Researcher: The target is a DUF3037 domain-containing protein from Actinomycetes: MTRDVYEYAVIRVVPKVERGELINAGVLLYCQPRDYLCARVGLDPVRLRALDPHADVDAVCRALEAYELACGERSGPLAGEPLGGRFRWLTAPRSTIVQTGPVHAGLTTDPDTELARLFDKLVRV

The starting binder is a nanobody: QVQLQESGGGLVQPGGSLRLSCAASGLDSYAEYMSWYRQAPGKERELVATTRLQLPSTQYADSVKGRFTISRDNAKNTVSLQMNSLKPEDTAVYYCNLEEKRYLDTEDYWGQGTQVTVSS

Here is the predicted structure of the unmutated complex.
Amino acid sequence: MTRDVYEYAVIRVVPKVERGELINAGVLLYCQPRDYLCARVGLDPVRLRALDPHADVDAVCRALEAYELACGERSGPLAGEPLGGRFRWLTAPRSTIVQTGPVHAGLTTDPDTELARLFDKLVRV
Amino acid sequence: QVQLQESGGGLVQPGGSLRLSCAASGLDSYAEYMSWYRQAPGKERELVATTRLQLPSTQYADSVKGRFTISRDNAKNTVSLQMNSLKPEDTAVYYCNLEEKRYLDTEDYWGQGTQVTVSS
């Protein structure tokens, strides 16, 4: 039962970046010792529309799904990047509607179980 | 353990409508997609419609687009398929499917199926 260091960030939706109001909409997790990079995403459109009645829910969902795809992408702009480089690129500070929050660290014996746990705790309503 | 129970099948005339329901129990945090498949006699099982459990995202087979609508009631753990403008070629056993997704591994669960017959 080896505990390994992992890093994670919440993926968040900020419908009007200048206002700073946000909804947690995913978790991105990197565990170098396990060669693990994965994201889980989720969004309640009612909550999003409560913050911005004009939000483009489909565009937000596509942007969230792009985080999932980037973790496993074998072609495209990240195809040559090691998983750690992908994680750093995905967690770089941005002023976009879909972005990550700060990176946090923890210990786990199973990063996939930990990702599911964090998603349930931080995202799932 | 995951259990899926379909209901709502039956006999309907061409142009008619039916609403299928799938009640799910035993779901855990790895449940990712719920889908409807169908299998007509002598044919392979084919995807009809799918929905993601955590995102408002749906996909449909080309043959049913505009006629069928998949929806979910999260409070009841129920996925429904509204089937309108039914045609004889929609005749099949319809199956509810749950896909669980773990890292590098997926697992599918199936209901027993419900018969839909479109006949004059």

Where do they meet?

Modeller: Every structure and outcome here is computed, not measured. Numbering is sequential along each chain, with no antibody scheme.

The site spans target strands and neighbouring helices. In the binder's CDR2, L55 and P56 cover a largely nonpolar patch around target L43, Q54 pairs with that residue's backbone, and R52 forms salt bridges with target E65 and E68. In CDR1, S29 meets target R40, Y30 rests on target A116, and E32 lies near target E68. In CDR3, Y103 sits against target Y36, C38 and D112 and hydrogen-bonds to the backbone of D35.

Researcher: What happens with S to P at position 29, L to I at 55 and R to G at 102?

Modeller: That variant comes out far behind in the prediction. It has no reliable pose, so its contacts are unknown. Proline lacks a backbone NH and isoleucine branches earlier than leucine, so either could disturb the fit.

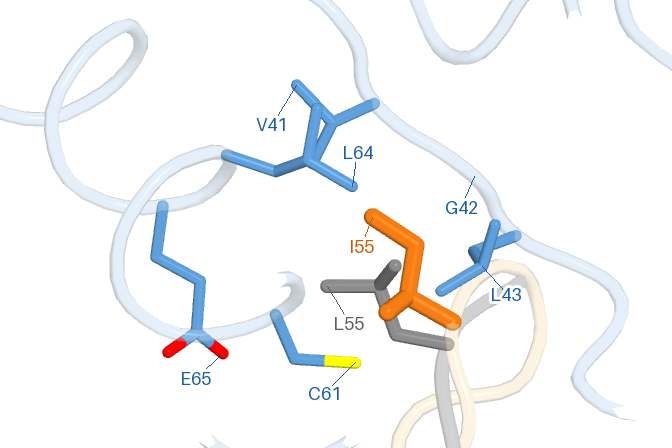
L to I at binder position 55, overlaid on the earlier pose, with the old side chain gray, the new one orange and target residues including V41 and L43 blue. These views use one predicted model apiece and draw its polar contacts as dashes; only those that persist from model to model count as bonds in the text.

Researcher: And S to Y at position 29, R to I at 52, P to V at 56 and Y to I at 103?

Modeller: It is a much poorer predicted binder, with no dependable placement. Removing both the charge of binder R52 and the ring of binder Y103 is a plausible cause.

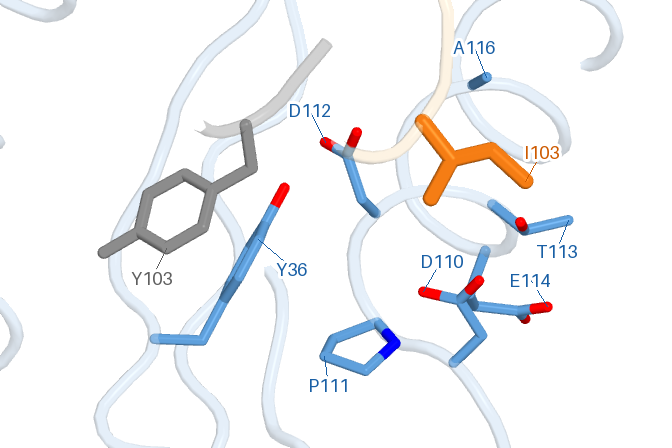
Y to I at position 103, overlaid on the earlier pose near target Y36 and D112.

Researcher: What about E to G at position 32, R to P at 102 and Y to N at 103?

Modeller: This comes out behind in the prediction. The small asparagine only grazes the target, losing the tyrosine's packing and hydrogen bonds. The binder shifts, and new contacts from its Y30 apparently fail to compensate.

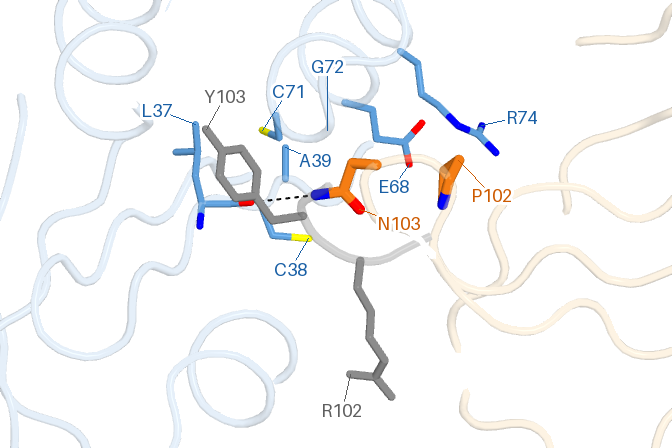
Y to N at position 103 and R to P at 102 near target C38 and E68, with the old binder overlaid on the new pose.

Researcher: Y to F at position 30, S to T at 57 and L to R at 104?

Modeller: The variant is a better predicted binder and becomes the running best. Binder F30 lies against target D112 as well as A116, threonine's extra methyl may help it pack against target C61, and the arginine just reaches target D35. Any of the three could contribute.

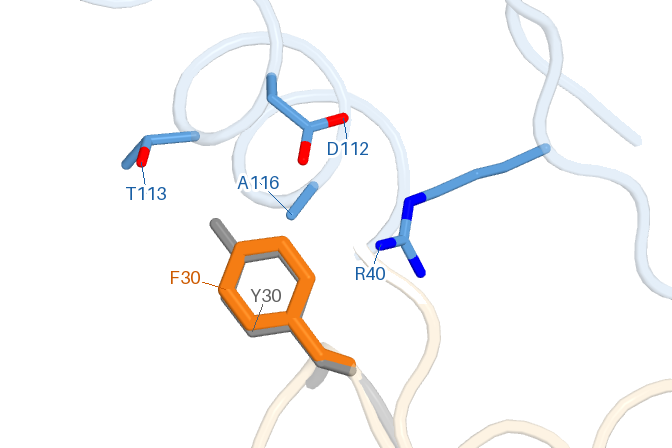
Y to F at position 30, beside target D112 and A116.

Researcher: From there, S to T at position 29, F to I at 30, Y to R at 103 and R to K at 104?

Modeller: The prediction puts it far behind. Position 29 loses hydrogen bonds to target R40 and D120, the isoleucine meets target R124 instead of D112 and A116, and binder R103 keeps almost none of the tyrosine's contacts.

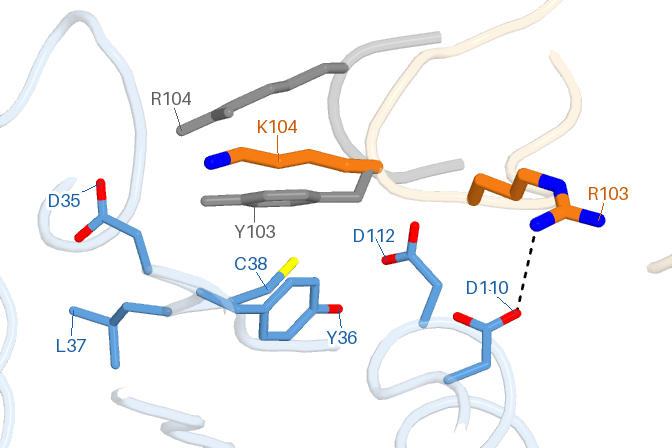
Y to R at position 103 and R to K at 104, near target D35, Y36 and D112.

Researcher: How about D to T at position 28, E to D at 32, E to R at 99 and K to R at 101?

Modeller: It comes out ahead in the prediction, and all four replacements enter the running best. Where lysine only brushed target R40, binder R101 forms a salt bridge with target E68 and hydrogen-bonds to the backbone of target A39. Its own backbone bonds to target R40, though their positive charges lie close, and binder S29 loses its bond to that residue.

The shorter binder D32 no longer holds a negative charge against target E68. Since positions 28 and 99 make no lasting contact, better charge matching around target E68 is a likely explanation.

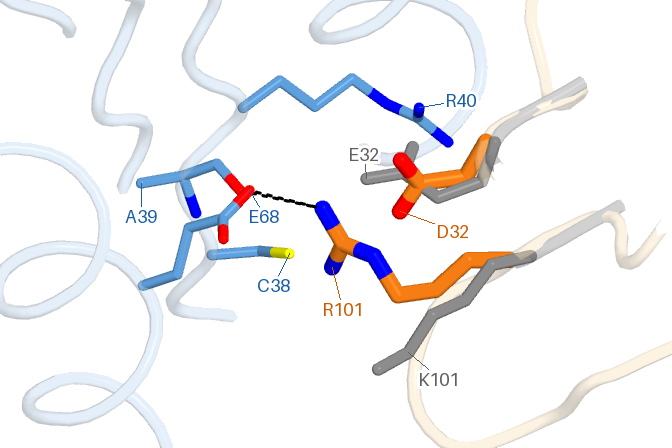
K to R at position 101 and E to D at 32, with target A39, R40 and E68.

Researcher: R to L at position 52, Q to L at 54, L to S at 55 and Y to L at 103?

Modeller: That is a far poorer predicted binder, without a trustworthy pose. Leucine cannot form the salt bridges of binder R52, and serine offers little to cover the nonpolar patch.

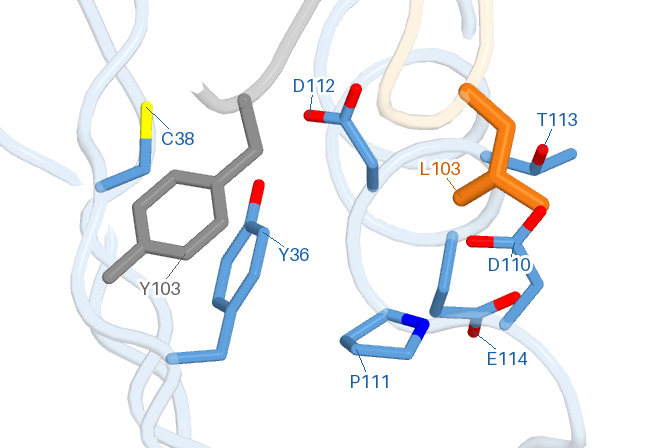
Y to L at position 103, overlaid on the earlier pose near target Y36, C38 and D112.

Researcher: S to N at position 29, L to R at 55, R to Y at 102 and Y to M at 103?

Modeller: It falls far behind in the prediction, and its placement is uncertain. A charge at the nonpolar patch and the missing ring at 103 may both hurt.

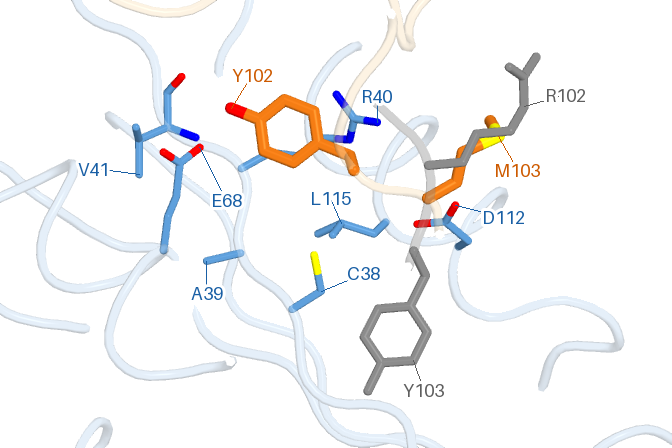
Y to M at position 103 and R to Y at 102, overlaid on the earlier pose near target C38, R40 and D112.

Researcher: What of S to P at position 29, T to S at 106 and E to T at 107?

Modeller: It comes out about level in the prediction, so the running best stays. Proline gives up the hydrogen bond to target D120, which suggests that bond is dispensable. Positions 106 and 107 have no stable contact before or after.

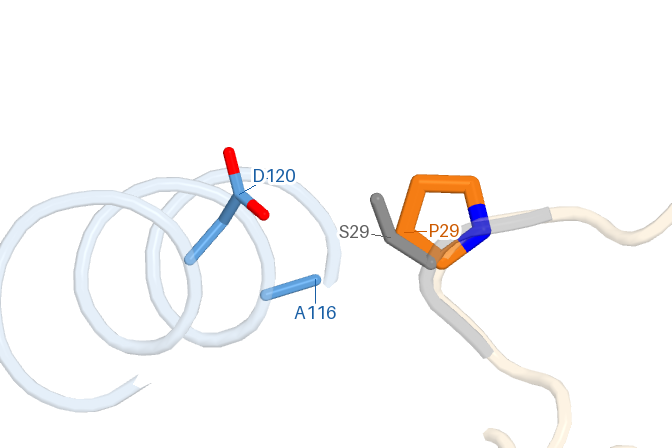
S to P at position 29, near target A116 and D120.

Researcher: F to L at position 30, L to V at 55 and T to S at 57?

Modeller: This is a much poorer predicted binder. Binder L30 only skims the surface, V55 no longer reaches target L43 or E65, and the serine trades packing against target C61 for a hydrogen bond to E65. All three side chains shrink, so lost packing probably adds up.

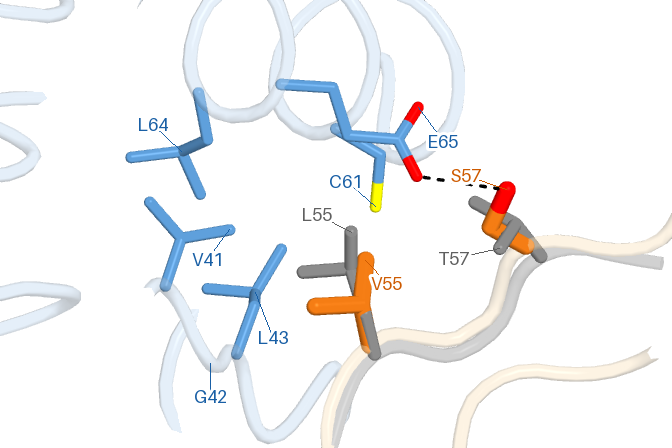
L to V at position 55 and T to S at 57, with target L43, C61 and E65.

Researcher: F to Q at position 30, Q to S at 54, R to H at 101 and Y to K at 103?

Modeller: The variant lands far behind in the prediction. The pose moves, the packing of both original rings disappears, and position 101 loses its salt bridge to target E68. The lysine pairs with target D112, apparently a poor exchange.

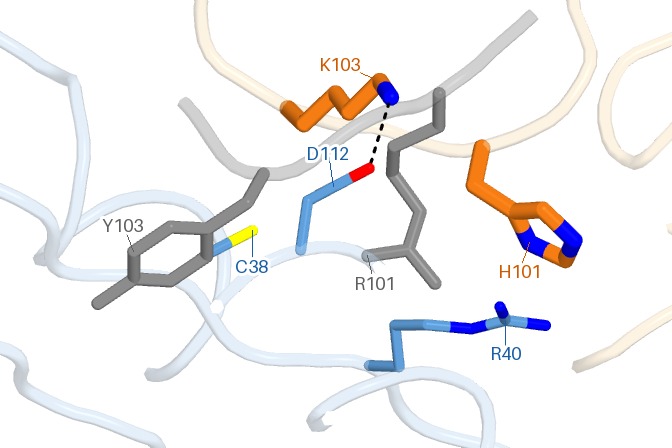
Y to K at position 103 and R to H at 101 near target R40 and D112, with the old binder overlaid on the new pose.

Researcher: And F to D at position 30, R to E at 101 and Y to K at 103?

Modeller: It is a far poorer predicted binder. Binder E101 pairs with target R40, but the arginine's contacts are gone, the aspartate finds no steady partner and the lysine hardly meets the target. One new salt bridge seems unable to repay those losses.

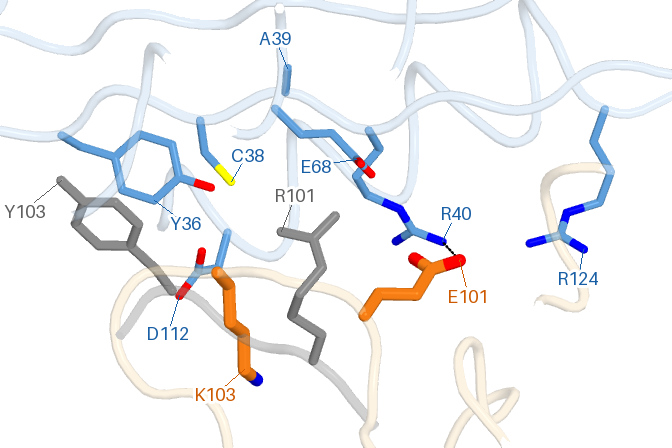
Y to K at position 103 and R to E at 101, with target R40, E68 and D112.

Researcher: S to T at position 29, R to G at 52, L to M at 55 and R to K at 101?

Modeller: In the prediction it comes out far behind. The binder shifts, positions 52 and 55 disengage, and the lysine retains only a backbone hydrogen bond to target R40. Both salt bridges to target E68 vanish.

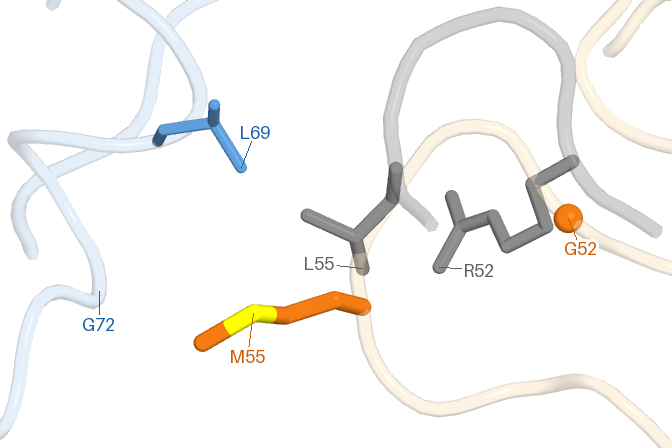
L to M at position 55 and R to G at 52, with target L69 and G72 and the old binder overlaid on the new pose.

Researcher: F to M at position 30, L to I at 55, P to L at 56 and Y to F at 103?

Modeller: That makes a poorer predicted binder. Binder F103 still packs, but without the hydroxyl it loses the hydrogen bonds to the target backbone at D35 and L37. Positions 55 and 56 also both let go of target L43, so the hydroxyl cannot be singled out.

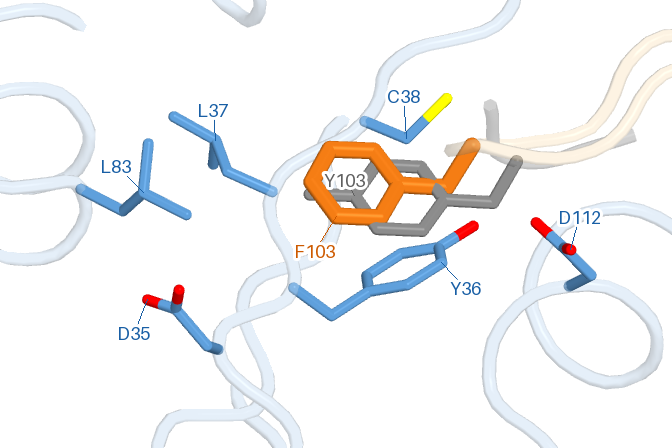
Y to F at position 103, against target D35, Y36, L37 and C38.

Researcher: S to F at position 29, F to Y at 30, L to I at 55 and R to G at 104?

Modeller: The prediction places it behind. Isoleucine gains target L64 but leaves G42, L43 and E65, suggesting that shape matters as well as hydrophobicity. Glycine also removes the salt bridge that binder R104 makes with target D35 in the running best.

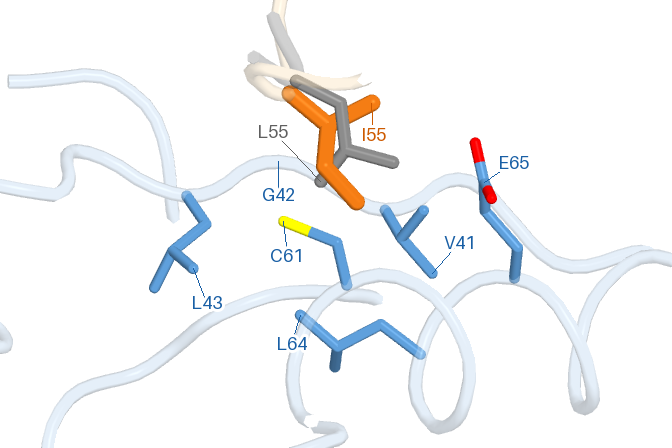
L to I at position 55, among target V41, L43, C61 and L64.

Researcher: F to N at position 30, R to H at 52, L to Q at 55 and R to K at 104?

Modeller: It is a much poorer predicted binder, with no reliable pose to inspect. Polar amides replace two hydrophobic side chains, and the shorter, mostly neutral histidine is unlikely to bridge two target glutamates.

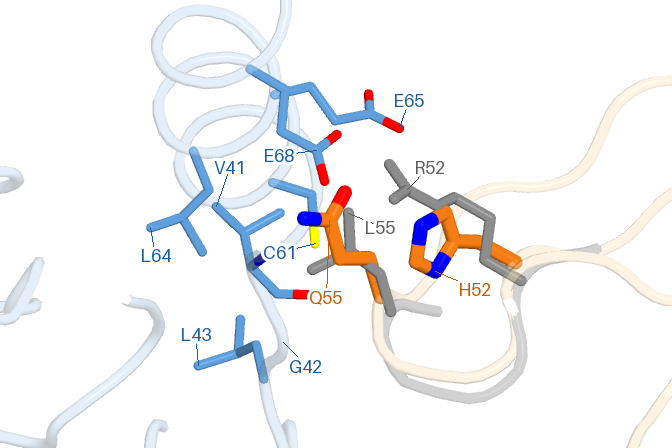
L to Q at position 55 and R to H at 52, overlaid on the earlier pose near target L43, E65 and E68.

Researcher: S to N at position 29, L to T at 55, R to Y at 101 and R to L at 104?

Modeller: This variant comes out far behind in the prediction and cannot be placed with confidence. It removes two charges that paired with target E68 and D35, and threonine probably covers the nonpolar patch poorly.

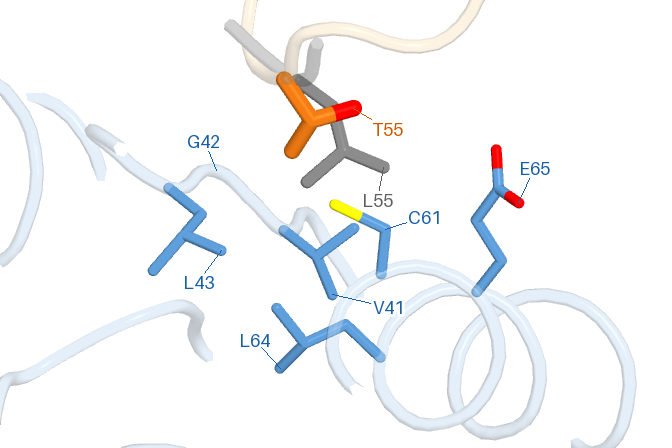
L to T at position 55, overlaid on the earlier pose near target V41, L43 and C61.

Researcher: T to D at position 28, T to S at 57 and R to D at 104?

Modeller: It is a poorer predicted binder. Serine again swaps packing against target C61 for a hydrogen bond to E65, and position 104 loses its salt bridge with target D35. Position 28 has no steady contact either way.

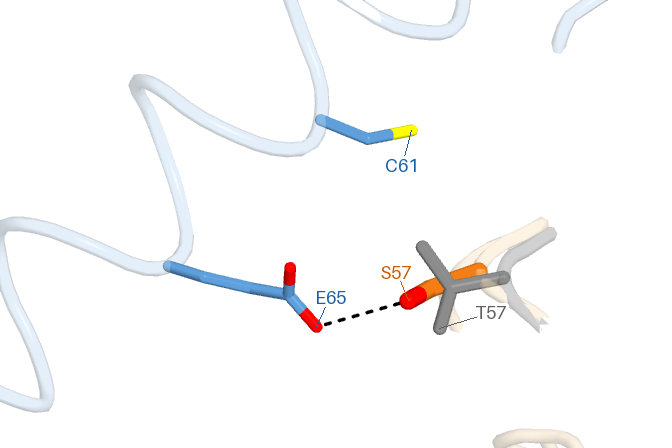
T to S at position 57, beside target C61 and E65.

Researcher: Which design is best overall?

Modeller: The best predicted binder carries T28, F30, D32, T57, R99, R101 and R104 in place of the starting residues: QVQLQESGGGLVQPGGSLRLSCAASGLTSFADYMSWYRQAPGKERELVATTRLQLPTTQYADSVKGRFTISRDNAKNTVSLQMNSLKPEDTAVYYCNLRERRYRDTEDYWGQGTQVTVSS

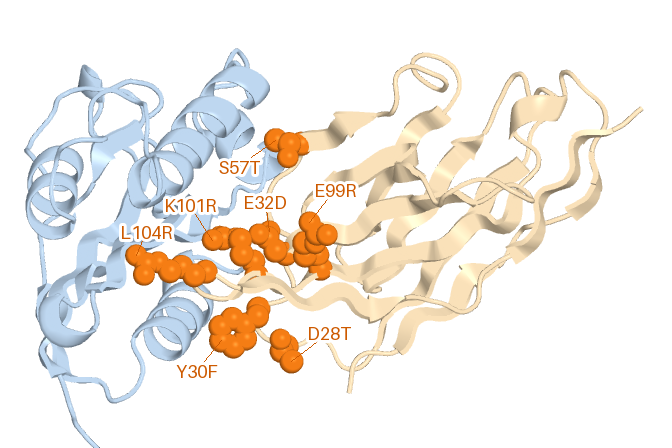
The final complex, with the target pale blue, the binder pale orange and side chains that differ from the start as orange spheres.

Researcher: What does this target want from a binder?

Modeller: The replacements come in groups, so each preference is an inference. The predictions favor leucine at binder position 55, supported by proline at 56 and threonine at 57, over the target patch of V41, L43, P45 and C61, with binder Q54 pairing backbones alongside. They favor phenylalanine at 30 against target D112 and A116, and tyrosine at 103 for both packing and hydrogen bonding. They also favor arginines at 52, 101 and 104, facing the target's acidic E65, E68 and D35.

Binder positions 29, 106 and 107 appear more tolerant. The changes to avoid, on these predictions, are smaller, polar or beta-branched side chains at 55, losing the rings at 30 and 103, removing those arginines, and placing negative charge close to target E68 or D35.